The surface that the binder covers lies toward the C-terminal end of a DUF4252 domain-containing protein from Alistipes, where several β-strands and a helix present a mixture of aliphatic, aromatic and charged side chains. The binder is a 63-residue minibinder. All structures and outcomes described here are computational predictions, and real binding may differ.

The target sequence is MKKLLSIALCLIAVGGFAQKGKTKMAADFYGVDYSCVSVIGANEQPAEFIKAFEAINRLFLSEPKKYDVAGFTGIDILSTNVEQANEALGGLAAEQFTPRSTKADIAAQLPGILARYDNGSGNKGLVLIATTLDKGNGIGYYTAVLFDPATQEVILQMDMAGKPGGFGLRNYWAGSVYNALKKQGKYLTR

The starting binder sequence is MALVIDIPKPVKDEEELDRVMPGVRELVRRLPPGTKVRVFIPVPNPKGKDSPLNRIVMEINKQ

Computed backbone of the complex, before any changes:
């Protein structure tokens, strides 16, 4: 195995220089897609989670100052439309809520997920795909995806995690989304 | 063309990540359009060995 292209990124310490000439990224935001989620370690019924997930997505519209996707990511959010993500909740199956659910490998699922999100605008799209909600370890996992709806091209995808917190099922997992964006959202653009 | 960038030292906090990320972006900026880049950034995760964030994974399709 001689083609190991392991670049020693210690050399990147030289790259402490300020970045210049950056172009503002703009996108339509589609909310959190829960269609492939695995929920681990929870006792609530699937219907309670589906209700909570729908409500979490509406927080981007009702509490935009707190769930400030543009501020967290540096992306100019041209619109927010959570209806396709919430419609996809109807496809969730009971086995996604078992104690032994495993993280979905979204690579195979990604084309089907992204096909939901094309509003005809010509803009790029941004969606957060929930992968694992782990009550026992107190953490939620997401993949942020920036894509071109017209071509299905993925421009960037990035794994994210956020600690849940707050009273009630909705607030608990809304806290996870909030913390994931607050901690890691900026790396979509920086 | 496909490249893998492995960050050799675990990034323990946001400050270290802020130090690493500009260099990653500068490397990607220099690559030819159409290059697919996968970046692996190890992070400490004492709560879960099988956690998806034992490393941060980014995939970038270079313009």
């Amino acid at each position: 195995m001689k083609k190991l292209l392991s670049i020693a990124l210690c050399l990147i310490a030289v790259g402490g220089f300020a970045q210049k000439g950056k172009t503002k990224m703009a996108a339509d935001f589609y909310g959190v897609d829960y269609s492939c989620v695995s929920v681990i370690g929870a006792n609530e019924q699937p219907a309670e989670f589906i209700k909570a997930f729908e409500a979490i997505n509406r927080l981007f519209l009702s509490e935009p100052k707190k769930y400030d996707v543009a501020g967290f990511t540096g992306i100019d959010i041209l619109s927010t439309n959570v209806e396709q993500a919430n419609e996809a909740l109807g496809g969730l199956a009971a086995e996604q809520f078992t104690p032994r659910s495993t993280k979905a490998d979204i690579a195979a699922q990604l084309p089907g997920i992204l096909a939901r999100y094309d509003n005809g605008s010509g803009n790029k799209g941004l969606v957060l795909i929930a992968t694992t909600l782990d009550k026992g370890n107190g953490i939620g996992y997401y993949t942020a995806v920036l894509f071109d709806p017209a071509t299905q091209e993925v421009i960037l995808q990035m794994d994210m995690a956020g600690k849940p917190g707050g009273f009630g099922l909705r607030n608990y997992w809304a806290g996870s989304v909030y913390n994931a964006l607050k901690k890691q959202g900026k790396y979509l653009t920086r | 063309m496909a490249l893998v960038i492995d960050i050799p030292k675990p990034v323990k906090d946001e400050e270290e990540l802020d130090r690493v990320m500009p260099g990653v972006r500068e490397l990607v900026r220099r690559l030819p359009p159409g290059t697919k880049v996968r970046v692996f950034i190890p992070v400490p995760n004492p709560k879960g060995k099988d956690s998806p964030l034992n490393r941060i994974v980014m995939e970038i399709n270079k313009q």

Each mutant is compared with the parent sequence, meaning the best design up to that point. Substitutions are always in the binder.

With histidine in place of Arg25, in the binder's first helix, predicted affinity for the target increases. The starting design cannot be placed on the target with confidence, so there are no arginine contacts to compare. His25 hydrogen-bonds to the backbone of target Tyr187 and Arg190 and rests against Thr189 and Arg190. A compact, mostly neutral ring plausibly suits this spot better than a long cation beside the target's own arginine. The substitution is carried forward.

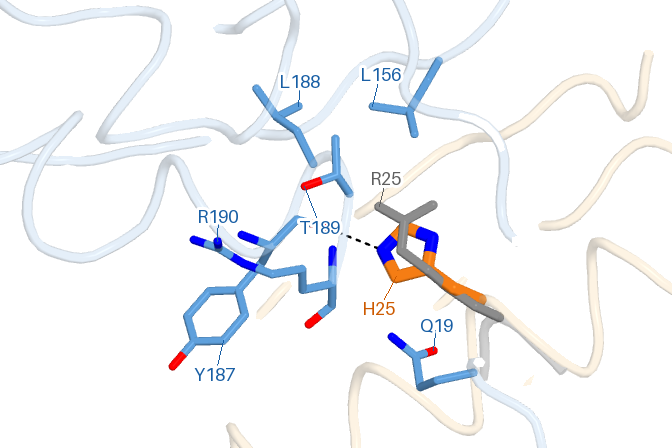
Histidine (orange) in place of Arg25 (gray), with target residues in blue, including Tyr187, Thr189 and Arg190. Dashes in these pictures mark polar contacts in a single prediction; the text follows the consensus of the predictions, so the two can differ.

Judged against the parent sequence, the mutant with leucine in place of Glu59 has a firmer predicted hold. In the binder's third strand, both residues pair backbone to backbone with target Gln157 and lie against it, so local contacts do not explain the gain. Elsewhere, binder Leu3, Glu26 and Ile56 come to touch target Ile7, Phe17 and Tyr187, respectively. An uncharged side chain may be easier to shield from water. Leu59 is retained.

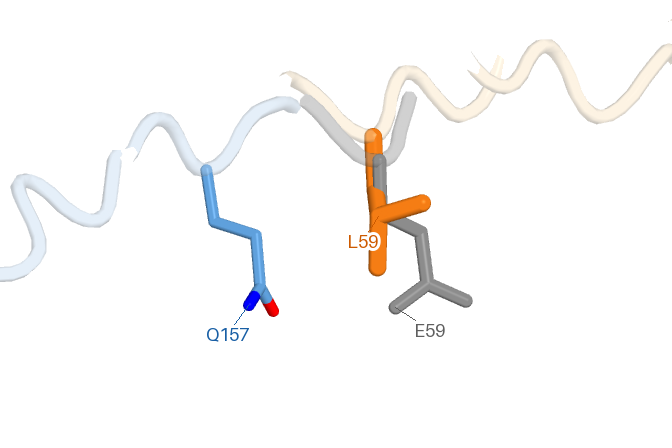
Leucine in place of Glu59, beside target Gln157.

Introducing alanine in place of Pro22 improves the binder's modelled grip. The proline, in the first helix, sits against target Ala18 and Arg190, whereas alanine only grazes Ile12 and Arg190. The binder repositions: its Ile56 reaches target Met158, while its Leu3 and Val4 leave target Leu5 and its Glu26 leaves Phe17. Since proline lacks the amide hydrogen used in helical hydrogen bonds, the benefit may come from a more regular helix. Ala22 joins the parent sequence.

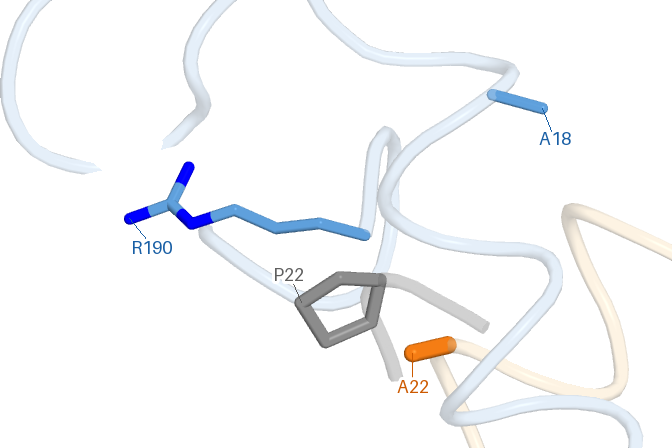
Alanine in place of Pro22, with target Ala18 and Arg190.

Methionine in place of Asn54, together with glutamine in place of Arg55, is predicted to be beneficial for binding. Neither original third-strand residue has a lasting contact with the target. Met54 now lies against target Tyr141, a favorable kind of pairing between a sulfur-bearing chain and an aromatic ring, and Gln55 brushes Asp159. As the binder shifts, its Asp18, Pro46 and Lys47 settle against target Tyr187, Ile139 and Asn137, respectively, and its Ile56 leaves Met158. Neither substitution can be credited alone, and both are kept.

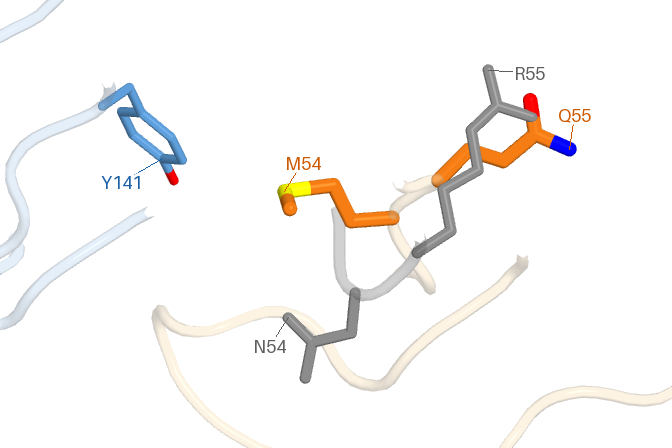
Methionine in place of Asn54 and glutamine in place of Arg55, with target Tyr141.

The mutant with tyrosine in place of Arg19 and leucine in place of Gln55 is expected to bind far more loosely than the parent sequence. Helix position 19 has no consistent target partner in either form. Leu55 lies more fully against target Asp159 than glutamine does, but the backbone bond to Asp159 passes from binder Val57 to Ile56, and contact with target Met158 passes from Met58 to Val57. Binder Lys47 gains a hydrogen bond to the backbone of Asn137, while Pro46 loses Ile139. The strand appears to slip by one residue, although the responsibility of each substitution is unresolved. Both are discarded.

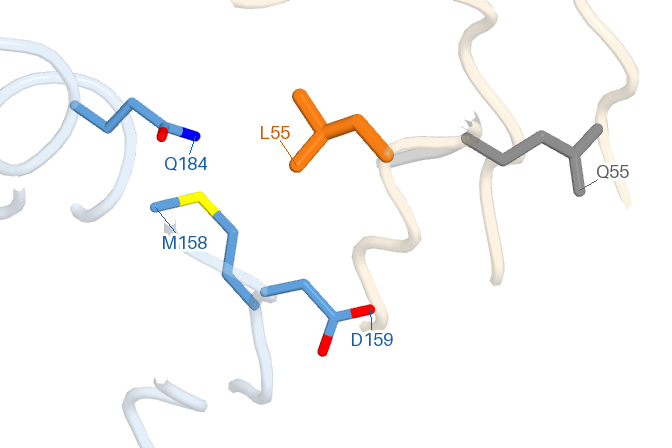
Leucine in place of Gln55, with the old binder laid onto the new pose near target Met158, Asp159 and Gln184.

Isoleucine in place of Pro52 greatly weakens predicted binding. The loop proline has no stable target contact, while isoleucine reaches target Tyr141. The binder moves, however, so that its Gln55 replaces Val57 as the backbone partner of target Asp159, its Met54 replaces Met58 on Met158, and its Leu59 no longer pairs with Gln157. Proline's rigidity may help keep the neighboring strand in register, a role that one added hydrophobic contact would not replace. Pro52 stays.

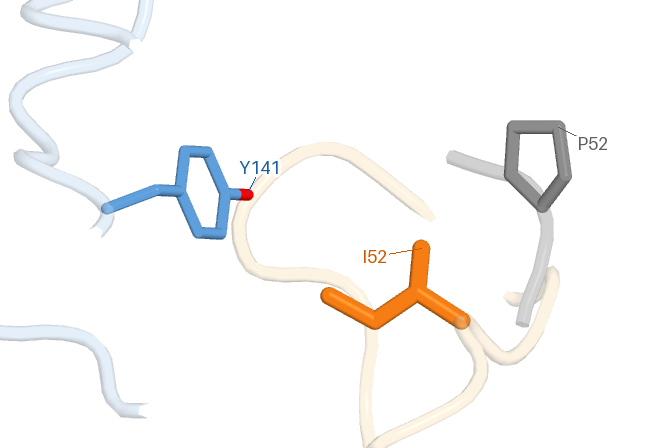
Isoleucine in place of Pro52, with the old binder superimposed on the new pose beside target Tyr141.

With phenylalanine in place of Leu17, computed affinity decreases sharply. Leu17, in the first helix, rests on target Tyr187, and the larger ring touches both Tyr187 and Arg190. In the altered pose, binder Glu14 and Met21 gain packing against Lys186 and Arg190, respectively. Binder Asp18 trades its salt bridge with target Lys186 for one with Arg190 and loses both its hydrogen bond and its packing with Tyr187. The extra bulk seems to displace a well-matched polar arrangement, and leucine is kept.

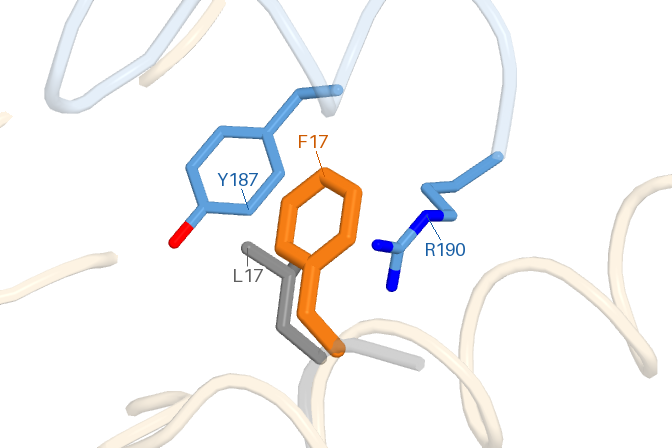
Phenylalanine in place of Leu17, with target Tyr187 and Arg190.

Relative to the parent sequence, threonine in place of Val4 gives a predicted hold that is neither firmer nor looser. Neither residue steadily engages the target from this position in the first strand, and both have the β-branched shape that suits strands. The substitution is not adopted.

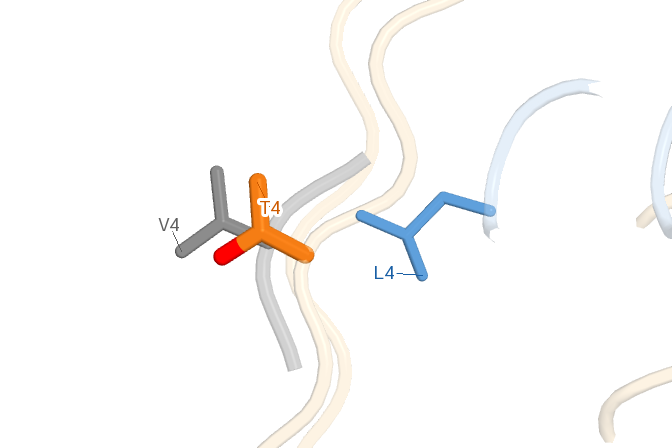
Threonine in place of Val4, with target Leu4.

Putting isoleucine in place of Asn61 loosens the modelled grip. Asn61, in the third strand, hydrogen-bonds to target Glu153, lies against Ile155 and pairs with its backbone. Isoleucine preserves the backbone pairing but loses the packing on Ile155, and it offers Glu153 only a nonpolar contact. The carboxylate probably prefers a hydrogen-bond donor, and the asparagine remains.

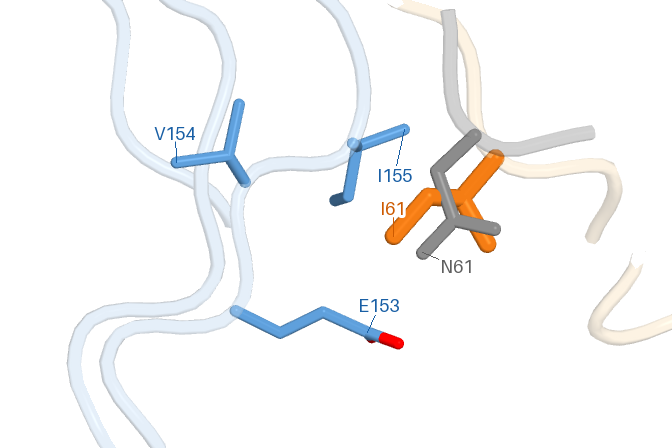
Isoleucine in place of Asn61, with target Glu153, Val154 and Ile155.

Glutamate in place of Asp6 is expected to be neutral for binding. The substitution lengthens a first-strand side chain without changing its charge, and neither version makes a persistent target contact. The parent sequence is unchanged.

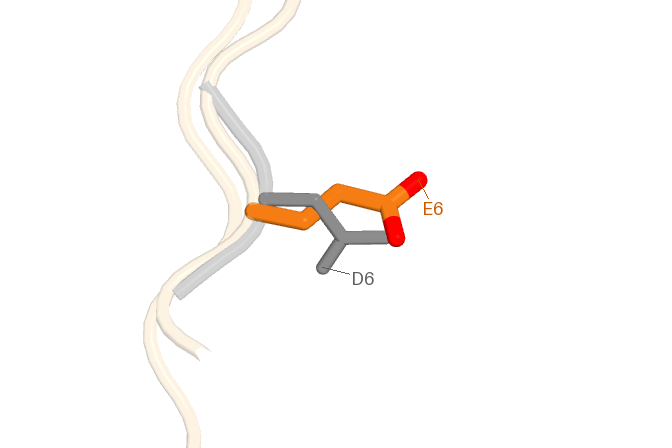
Glutamate in place of Asp6, with no target residue near enough to be drawn.

The mutant carrying phenylalanine in place of Met21 and asparagine in place of His25 is predicted to bind much more loosely. Phe21 keeps methionine's contact with target Tyr187 and adds Met158. Asn25 still touches target Arg190 and bonds to its backbone, but it lacks histidine's hydrogen bond to the Tyr187 backbone and its contact with Thr189. The shorter reach of asparagine, the rigid bulk of phenylalanine or both could be responsible. Neither helix substitution is carried forward.

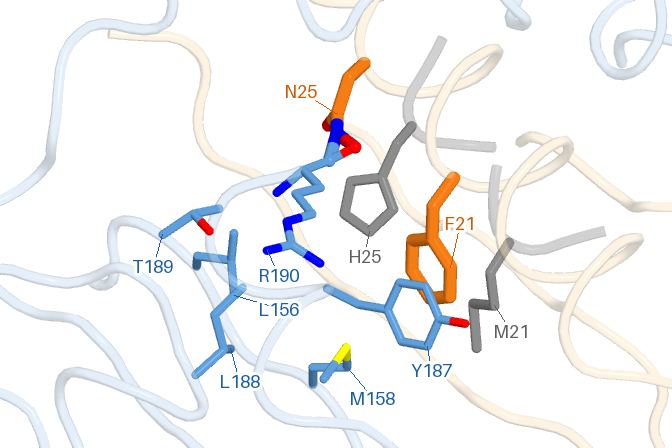
Phenylalanine in place of Met21 and asparagine in place of His25, with target residues including Met158, Tyr187, Thr189 and Arg190.

Alanine in place of Gly23 leaves computed binding essentially unchanged. Glycine has no regular target contact, and the added methyl group only skims target Ile12. Alanine generally favors helices, but that brings no evident advantage here, so Gly23 stays.

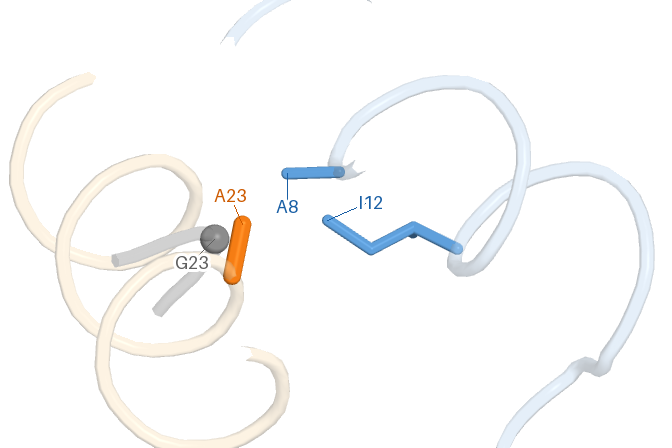
Alanine in place of Gly23, with target Ala8 and Ile12.

With alanine in place of Ile7, predicted affinity decreases. This binder loop position has no sustained target contact before or after, yet binder Asn61 exchanges its hydrogen bond with target Glu153 for one with the backbone of Val154. Isoleucine may support the binder's own fold, although the interface contacts do not establish a cause. Ile7 is retained.

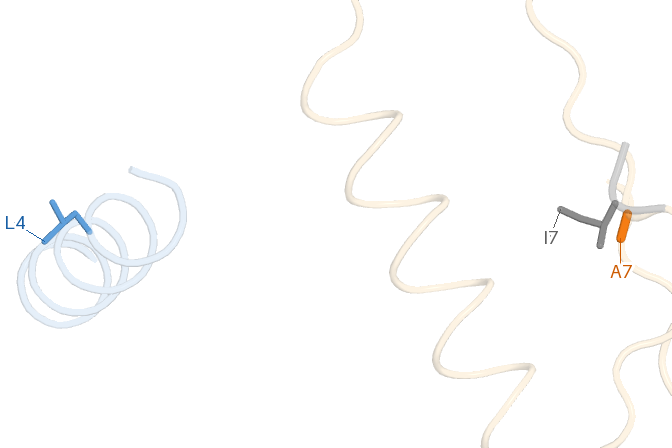
Alanine in place of binder Ile7, with target Leu4.

Compared with the parent sequence, serine in place of Arg30 gives about the same modelled hold. Neither side chain maintains contact with the target from this part of the first helix, which suggests that the charge is dispensable for binding. The substitution is set aside.

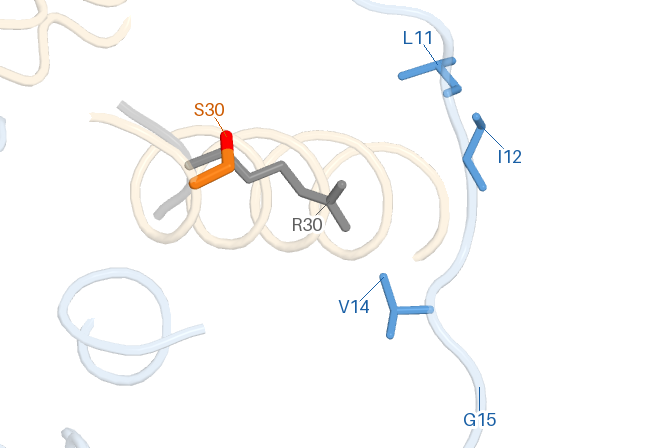
Serine in place of Arg30, with target Leu11, Ile12, Val14 and Gly15.

Introducing tyrosine in place of Lys9 leaves the predicted grip much as it is. Neither loop residue steadily touches the target, although the binder shifts and its Asn61 again moves from target Glu153 to the backbone of Val154. That exchange has no apparent cost here, so it is unlikely by itself to explain the loss with alanine at position 7. Lys9 is kept.

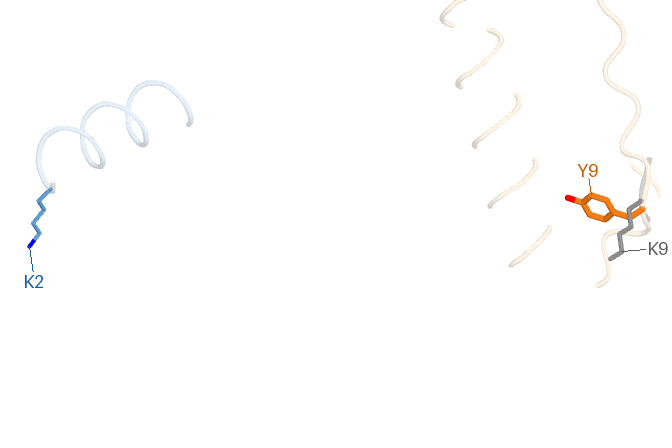
Tyrosine in place of Lys9, with target Lys2.

The best design overall therefore carries Ala22, His25, Met54, Gln55 and Leu59. It is predicted to bind far better than the starting design, and its interface is modelled with confidence.

Its sequence is MALVIDIPKPVKDEEELDRVMAGVHELVRRLPPGTKVRVFIPVPNPKGKDSPLMQIVMLINKQ

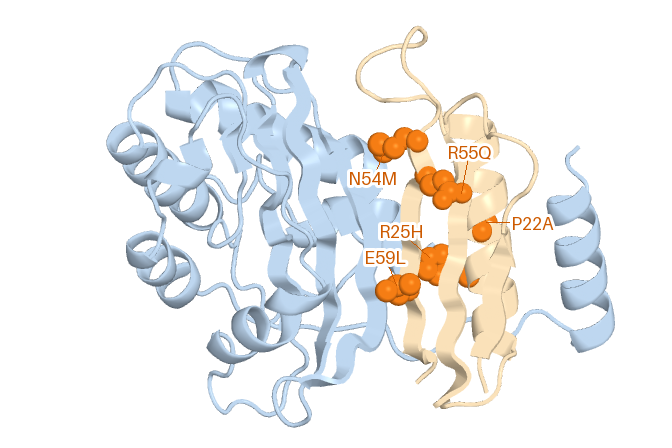
The whole final complex, with the target in pale blue, the binder in pale orange and the side chains that differ from the start as orange spheres.

The predictions favor a binder that engages both the strands and the terminal helix of this target. Binder Val57, Leu59 and Asn61 pair through their backbones with target Asp159, Gln157 and Ile155, with leucine preferred to glutamate at position 59 and a hydrogen-bonding side chain preferred at 61. Nonpolar residues accompany this pairing: binder Met58 lies on Leu156 and Met158, Ile60 on Leu156, Met54 on Tyr141, and Pro46 on Ile139, Tyr141 and Ala161. From the binder's helix, the favored arrangement sets flexible, nonaromatic Leu17 and Met21 against target Tyr187, acidic Glu14 and Asp18 against Lys186, and His25 within hydrogen-bonding reach of the target's C-terminal backbone, with alanine preferred to proline at position 22.

The predictions disfavor aromatic bulk at position 17, a nonpolar side chain at 61, and the combinations of Phe21 with Asn25 and Tyr19 with Leu55. They also favor preserving binder Pro52 and Ile7, although neither steadily touches the target. Above all, they argue against adding a hydrophobic contact at the expense of the strand register or the polar bonds around target Lys186 and Tyr187.